Reshaping a nanobody interface against a thiol:disulfide interchange protein

The target is a thiol:disulfide interchange protein from Thermonema: MKRKLVYLVLGLCLLIGAEAYAQHSTAGIVFFEGSWQELLNEAKKTGKPFFVDFYTDWCGPCKMLEKNTFRNKEVGDFANKHYIAYRVNAEKGEGIGLADKYRVQAYPSIYFFNSEGRLVEKVIGYHAPDHFLYVMEQILKKIK

The starting binder is a 112-residue nanobody (VHH): EVQLVESGGGLVQAGGSLRLSCVASGITIGGNRMAWYRQPPGNERDWVATIAGTKTFYADSVKGRFTVSRDNAKNTLYLQMNSLEPEDTATYYCWDKRHRIWGQGTLVTVSS

Predicted structure:
Amino acid sequence: MKRKLVYLVLGLCLLIGAEAYAQHSTAGIVFFEGSWQELLNEAKKTGKPFFVDFYTDWCGPCKMLEKNTFRNKEVGDFANKHYIAYRVNAEKGEGIGLADKYRVQAYPSIYFFNSEGRLVEKVIGYHAPDHFLYVMEQILKKIK
Amino acid sequence: EVQLVESGGGLVQAGGSLRLSCVASGITIGGNRMAWYRQPPGNERDWVATIAGTKTFYADSVKGRFTVSRDNAKNTLYLQMNSLEPEDTATYYCWDKRHRIWGQGTLVTVSS
Repeated sequence: MKRKLVYLVLGLCLLIGAEAYAQHSTAGIVFFEGSWQELLNEAKKTGKPFFVDFYTDWCGPCKMLEKNTFRNKEVGDFANKHYIAYRVNAEKGEGIGLADKYRVQAYPSIYFFNSEGRLVEKVIGYHAPDHFLYVMEQILKKIK
Repeated sequence: EVQLVESGGGLVQAGGSLRLSCVASGITIGGNRMAWYRQPPGNERDWVATIAGTKTFYADSVKGRFTVSRDNAKNTLYLQMNSLEPEDTATYYCWDKRHRIWGQGTLVTVSS
């Protein structure tokens, strides 16, 4: 009886450990899923500023940004806490009009907005994790 | 020489309508991504509308009142402006993304 209880407890701990490990391995920026209008509504509702990564499918530096910078744990922890992150393909869907509205002419372009949807800062090109974290920190002070 | 030439601006009363034209020469506009922008007096140039292939996009302030279209046979981009308001007063410019060229503009004045 005691030996069967020990096996049950050990099995449960292994399952809990496996789930914790899987969650730990998915660090990085979590991007808002929805339309542009839904993003604006969420920012106003929560009072959070947001940033938009304007990209294209053919852009090499955009892929580097996604792979290296957006997956970084410290970048993700800060961005997820202080911002709503959003991505826009500038050649597809509503991204076409949005890119023209904001005069996006280079990729990647990361545009920062206050919670009311006013453009505050433009960040152009690839930025490594430590540099992008610094940029997000400085812009947050400027917004607040 | 590659040129975009806007026309059709003028003075109109609030509630009225105008159609702007942007005639291209030296290029074929085809399905190019093209846009209308406007510059109100003393202000920066604002986006109005975009056409890309058959898809159209509008600024919130003009949605439902303005329509962008083109006629490839005439090599001309259009902006139909209905229910005009004094806030629509601006110089209107067409833009071709592929060639990165602007027209010289056409002035629209909407009186109250």

The site is a short target helix carrying I96, G97, D100 and K101, flanked by loops that include A90 and E91 on one side and R103 through Y107 on the other. Numbering runs sequentially along each chain and follows no antibody scheme. Every complex here is a computed model, and every binding outcome is a prediction rather than a measurement.

Binder R33 in CDR1 hydrogen bonds to the backbone of target A90 and I96, lies against I96 and forms a salt bridge with D100. Binder T50 and F57 in CDR2 meet the same helix. From the framework, Y37 hydrogen bonds to the backbone of target D100, and W47 covers target G97, D100 and K101. Each design is compared with the parent sequence, meaning the best one so far.

The first design combines R33M and T50Y. Both original residues hold target D100, the arginine by its salt bridge and the threonine by a hydrogen bond. Adding these replacements should make binding much weaker. The model finds no reliable placement for the binder, plausibly because the aspartate loses two partners at once.

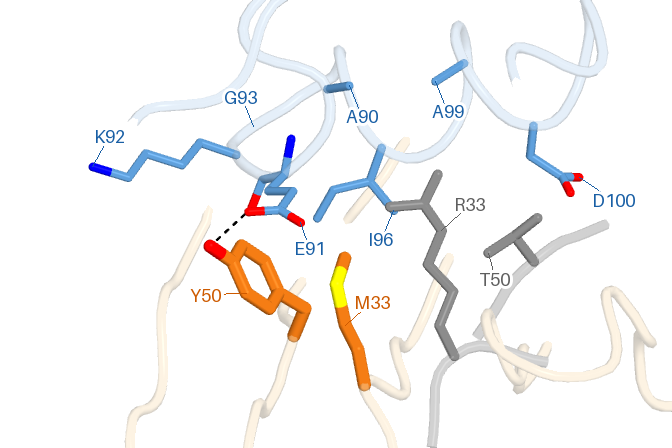
Binder R33M and T50Y near target A90, I96 and D100, with old side chains in gray, new ones in orange and target residues in blue. These views use one predicted model apiece and draw its polar contacts as dashes; the text goes by what most predictions agree on, which may be fewer bonds.

The next design pairs R33A with F57Y, whose original phenylalanine rests on target G93, I96 and G97. This variant shows greatly reduced predicted binding, and its position on the target is uncertain. Tyrosine adds only a hydroxyl while alanine removes nearly the whole arginine side chain, so R33A is the likelier cause.

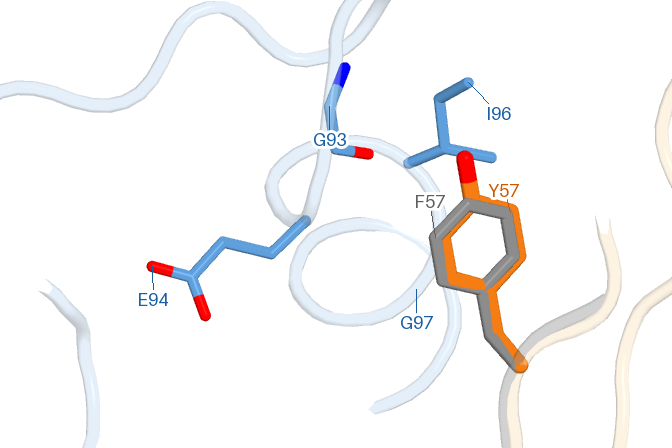
Binder F57Y, overlaid on the parent pose, beside target G93, I96 and G97.

R33L comes with H99N in CDR3, changing the arginine that grips target D100 and a histidine with no lasting contact. Swap in both and the nanobody is expected to end up a far weaker binder. No dependable complex emerges. Leucine could offer a nonpolar surface, but it can supply neither hydrogen bonds nor charge.

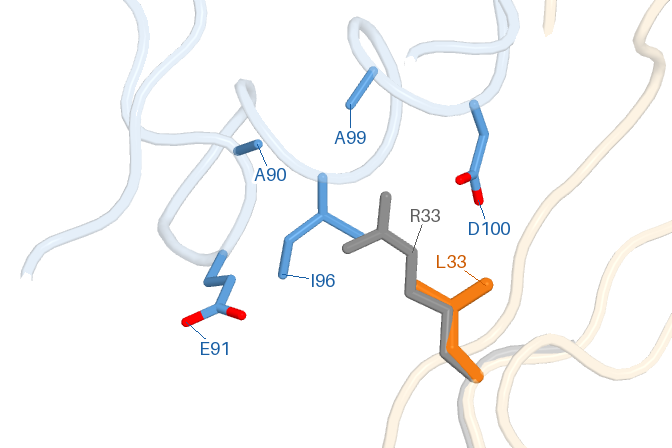
Binder R33L, overlaid on the parent pose, near target A90, I96 and D100.

R33L is then paired with R100G, at a CDR3 arginine that only grazes target Q105. The variant's predicted affinity decreases sharply, again without a clear binding arrangement. Glycine may loosen the loop, but the shared loss of binder R33 is the simpler explanation.

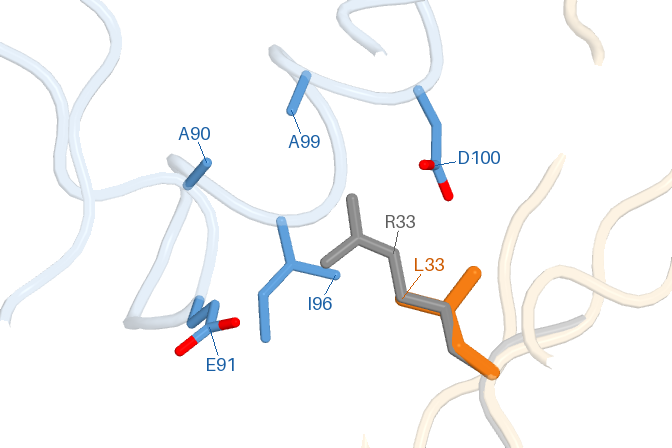
Binder R33L, placed on the parent pose, among target A90, E91, I96 and D100.

T50H and F57T change the binder's hydrogen bond to target D100 and its aromatic cover over G93, I96 and G97. Adding them should weaken binding greatly. The model cannot settle on a complex even with binder R33 intact. Histidine may be too bulky beside the aspartate, though the two effects cannot be separated.

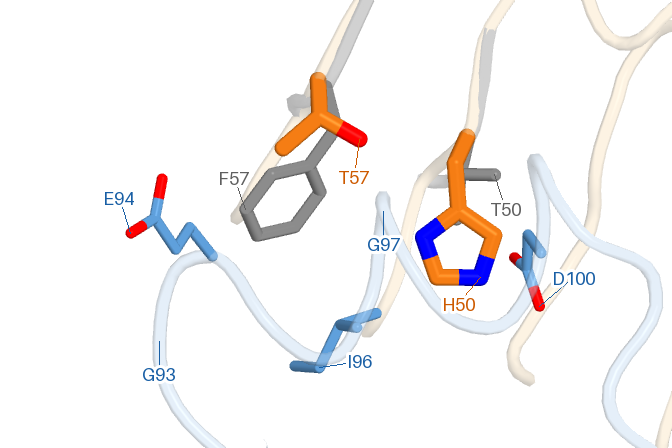
Binder F57T and T50H, overlaid on the parent pose, near target I96, G97 and D100.

R33H and A35R alter the salt bridge to target D100 and an alanine that just reaches that same residue. The variant shows much poorer computed binding and no trustworthy placement. An arginine two positions along apparently cannot stand in for the original, which suggests that geometry matters as well as charge.

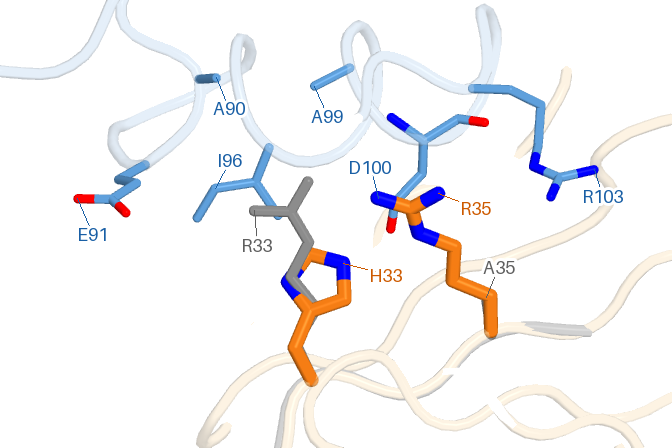
Binder R33H and A35R, overlaid on the parent pose, near target I96, D100 and R103.

R33F and F57Y change two residues that lie against target I96. Swap them in and the predicted result is a far weaker binder, with no well-defined complex. An aromatic ring at binder position 33 probably cannot make up for arginine's polar contacts.

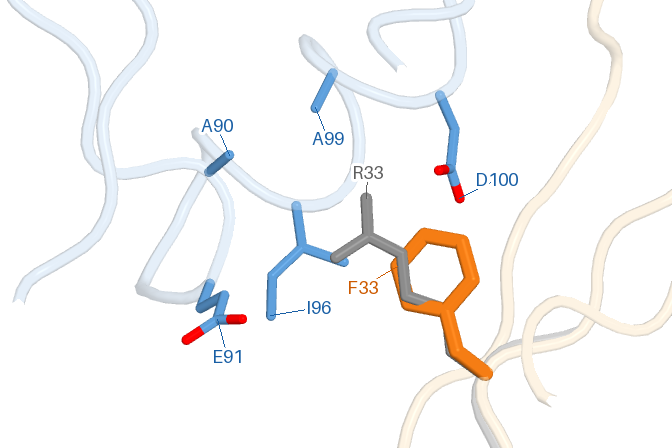
Binder R33F, overlaid on the parent pose, near target A90, I96 and D100.

A35F and A52G replace alanines that lightly touch target D100 and I96, respectively. The variant's modeled affinity falls steeply, and its placement is unresolved. Phenylalanine may crowd the aspartate, while glycine removes a methyl group and may make CDR2 more flexible.

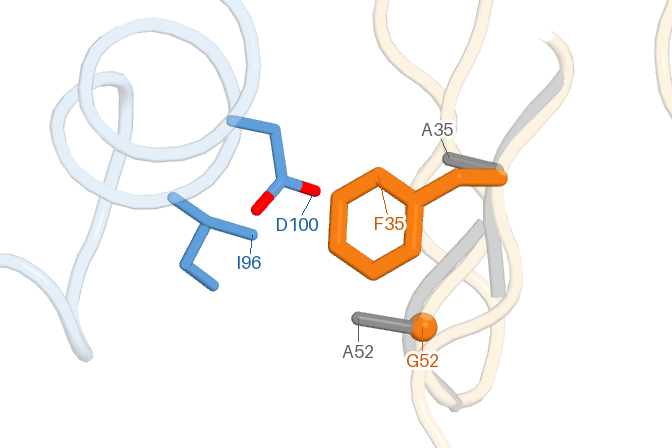
Binder A35F and A52G, overlaid on the parent pose, beside target I96 and D100.

K55E and K97R replace a CDR2 lysine with no persistent contact and a CDR3 lysine that brushes target V104. Adding them should make binding tighter, and both enter the parent sequence. Binder R97 forms a salt bridge with target E91, while E55 just reaches target I96. Arginine's broad charged tip may meet the glutamate more easily than lysine does, although neither replacement is tested alone.

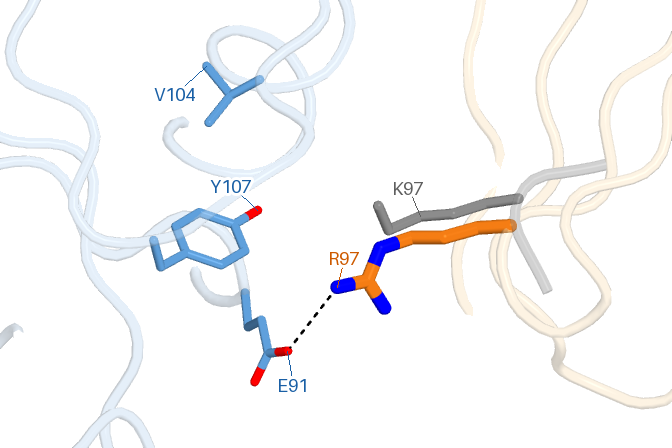
Binder K97R with target E91, V104 and Y107.

In this parent, binder A52 rests on target I96, and F57 still covers G93, I96 and G97. The A52T and F57T variant shows strongly reduced predicted binding, with no reliable complex. Two polar, branched threonines may be poor neighbors for the nonpolar isoleucine.

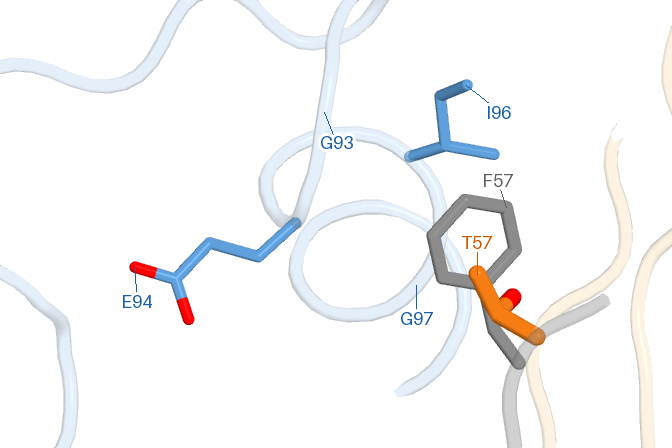
Binder F57T near target G93, E94, I96 and G97.

A52L and F57A act on the same two contacts with target I96. Swap them in and the nanobody is predicted to end up a far stronger binder, so this becomes the parent sequence. Binder L52 lies against target E91 and I96, and A57 keeps contact with I96. Binder T50 and E55 now also press on that isoleucine, and R97 gains a hydrogen bond to the backbone of target Q105. Moving bulk from position 57 to 52 may let CDR2 sit more snugly on the helix, but the credit belongs to the pair.

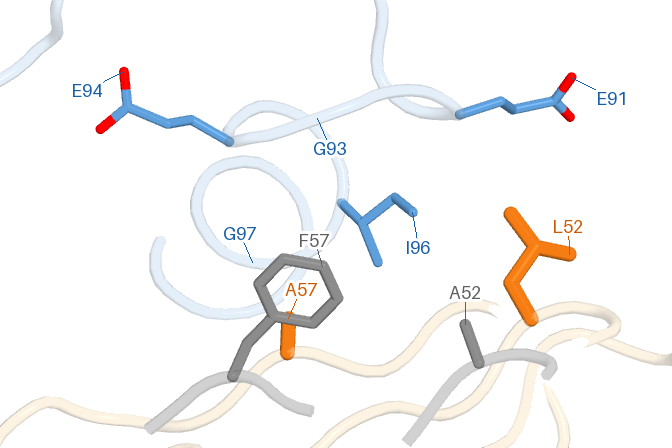
Binder F57A and A52L around target E91, G93, I96 and G97.

L52F and A57Y put aromatic rings in place of the leucine touching target E91 and I96 and the alanine touching I96. The variant's predicted affinity decreases greatly. Both rings reach I96 and the tyrosine meets target G93, but position 52 loses E91, and binder T50 and E55 come off I96. Binder R97 trades its bond to target Q105 for bonds to V104 and Y107. The rings together probably prop the surfaces apart.

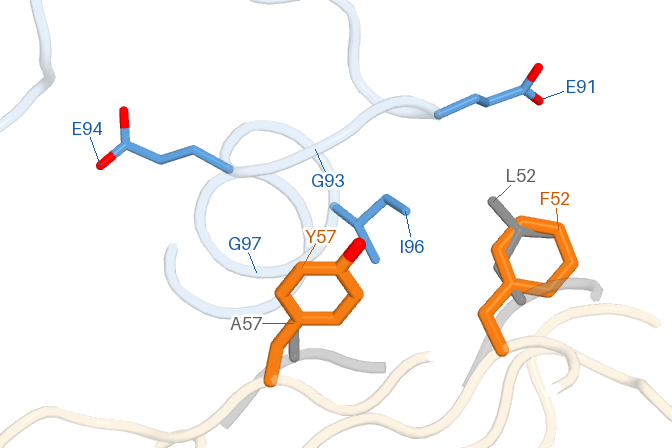
Binder A57Y and L52F around target E91, G93 and I96.

G30S and H99N change binder residues that make no regular contact with the target. Adding them should leave binding about the same, and the parent is kept. Neither new side chain engages the target, which likely explains the indifference.

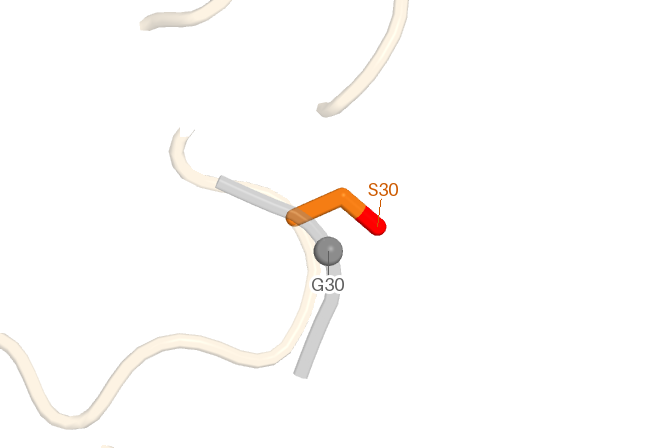
Binder G30S, with no target residue near enough to be drawn.

H99N is next combined with R100T. In the current parent the histidine remains free, while the arginine hydrogen bonds to the backbone of target Q105. The variant shows essentially unchanged predicted binding and is not carried forward. Neither new residue holds the target, so that hydrogen bond appears dispensable.

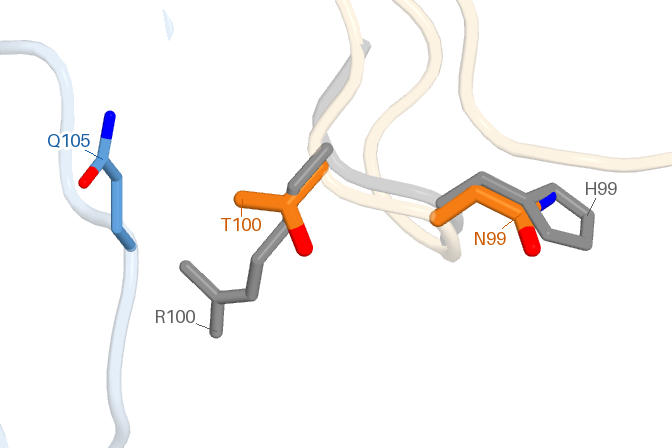
Binder R100T and H99N near target Q105.

R33T and T50E replace two residues that each contact target I96 and D100. Swap them in and a much weaker binder is expected. The model gives no convincing placement, plausibly because a positive partner of the aspartate is gone and a repelling negative charge arrives beside it.

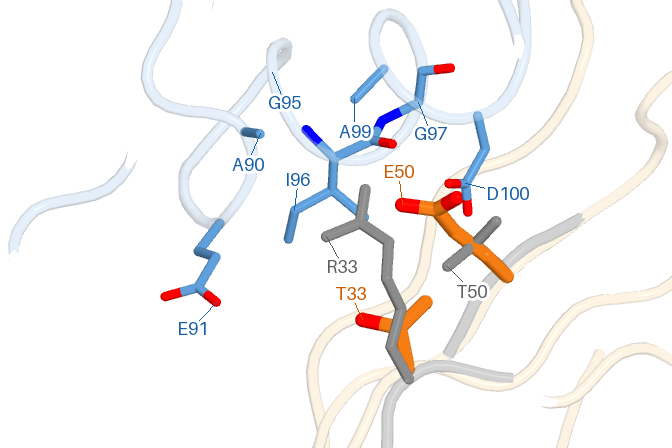
Binder R33T and T50E, overlaid on the parent pose, near target A90, I96 and D100.

M34L, at a methionine with no sustained target contact, accompanies R100T, at the arginine bonded to target Q105. The variant's predicted affinity is roughly maintained, and the parent stays. Neither new residue makes a stable contact, again suggesting that binder R100 contributes little.

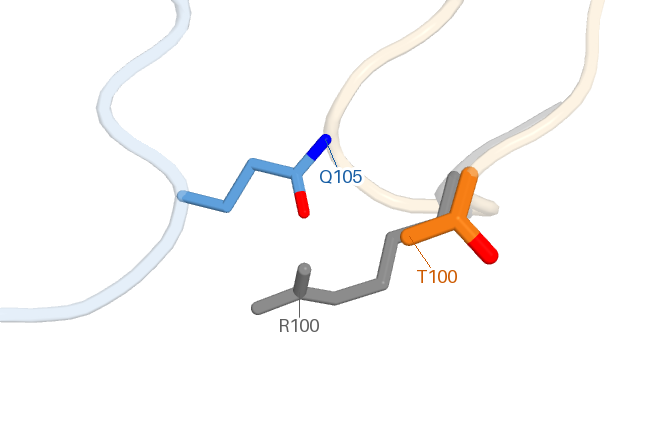
Binder R100T beside target Q105.

A35R and R100I change the alanine at the edge of target D100 and the same CDR3 arginine. Adding them should make binding far weaker. Binder R35 does form a salt bridge with D100, but Y37 loses its hydrogen bond to that residue's backbone, and I100 makes no lasting contact. Since threonine is tolerated at binder position 100, crowding by R35 is the likelier cause. A new salt bridge may cost more than it gains.

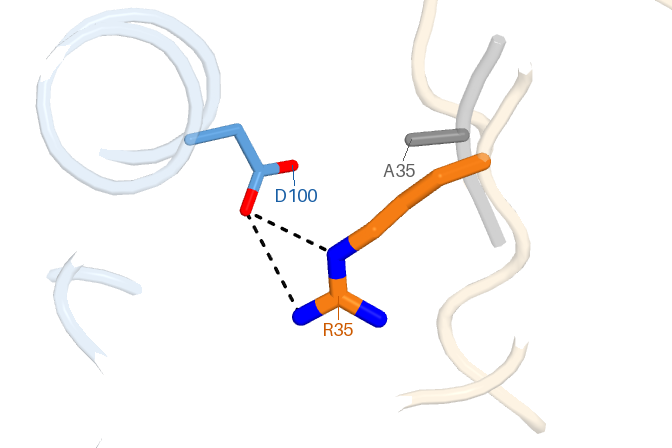
Binder A35R beside target D100.

T50H and R97F replace the threonine that contacts target I96 and D100 and the arginine that lies along target Q105 and bonds to its backbone. The variant's computed affinity drops sharply, leaving no dependable complex. Histidine may again crowd the helix, and phenylalanine cannot donate arginine's hydrogen bond.

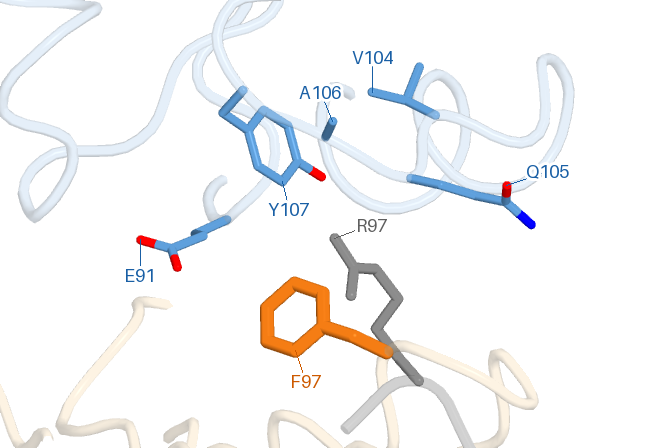
Binder R97F near target E91, V104, Q105 and Y107.

The best design overall carries A52L, K55E, F57A and K97R. It is predicted to bind far better than the start, with moderate confidence in its modeled interface.

Its sequence is: EVQLVESGGGLVQAGGSLRLSCVASGITIGGNRMAWYRQPPGNERDWVATILGTETAYADSVKGRFTVSRDNAKNTLYLQMNSLEPEDTATYYCWDRRHRIWGQGTLVTVSS

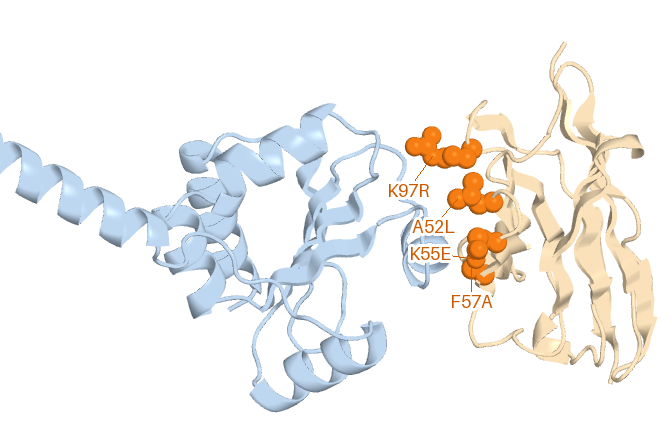
The whole final complex, with the target in pale blue, the binder in pale orange and the side chains from A52L, K55E, F57A and K97R as orange spheres.

The predictions favor a binder that gives target D100 well-placed polar partners and surrounds target I96 closely. On the binder, that means arginine at 33 and a small hydrogen-bonding threonine at 50, supported by framework Y37 and W47. Every design replacing R33 or T50 fares much worse, though always with a second change. Leucine at 52 is favored together with alanine at 57, as is arginine at 97, reaching the target's loops, together with glutamate at 55.

The predictions disfavor bulk at binder position 35, large or acidic residues at 50, and paired aromatics or paired threonines at 52 and 57. Binder positions 30, 34, 99 and 100 accept some replacements but show no predicted gain from them.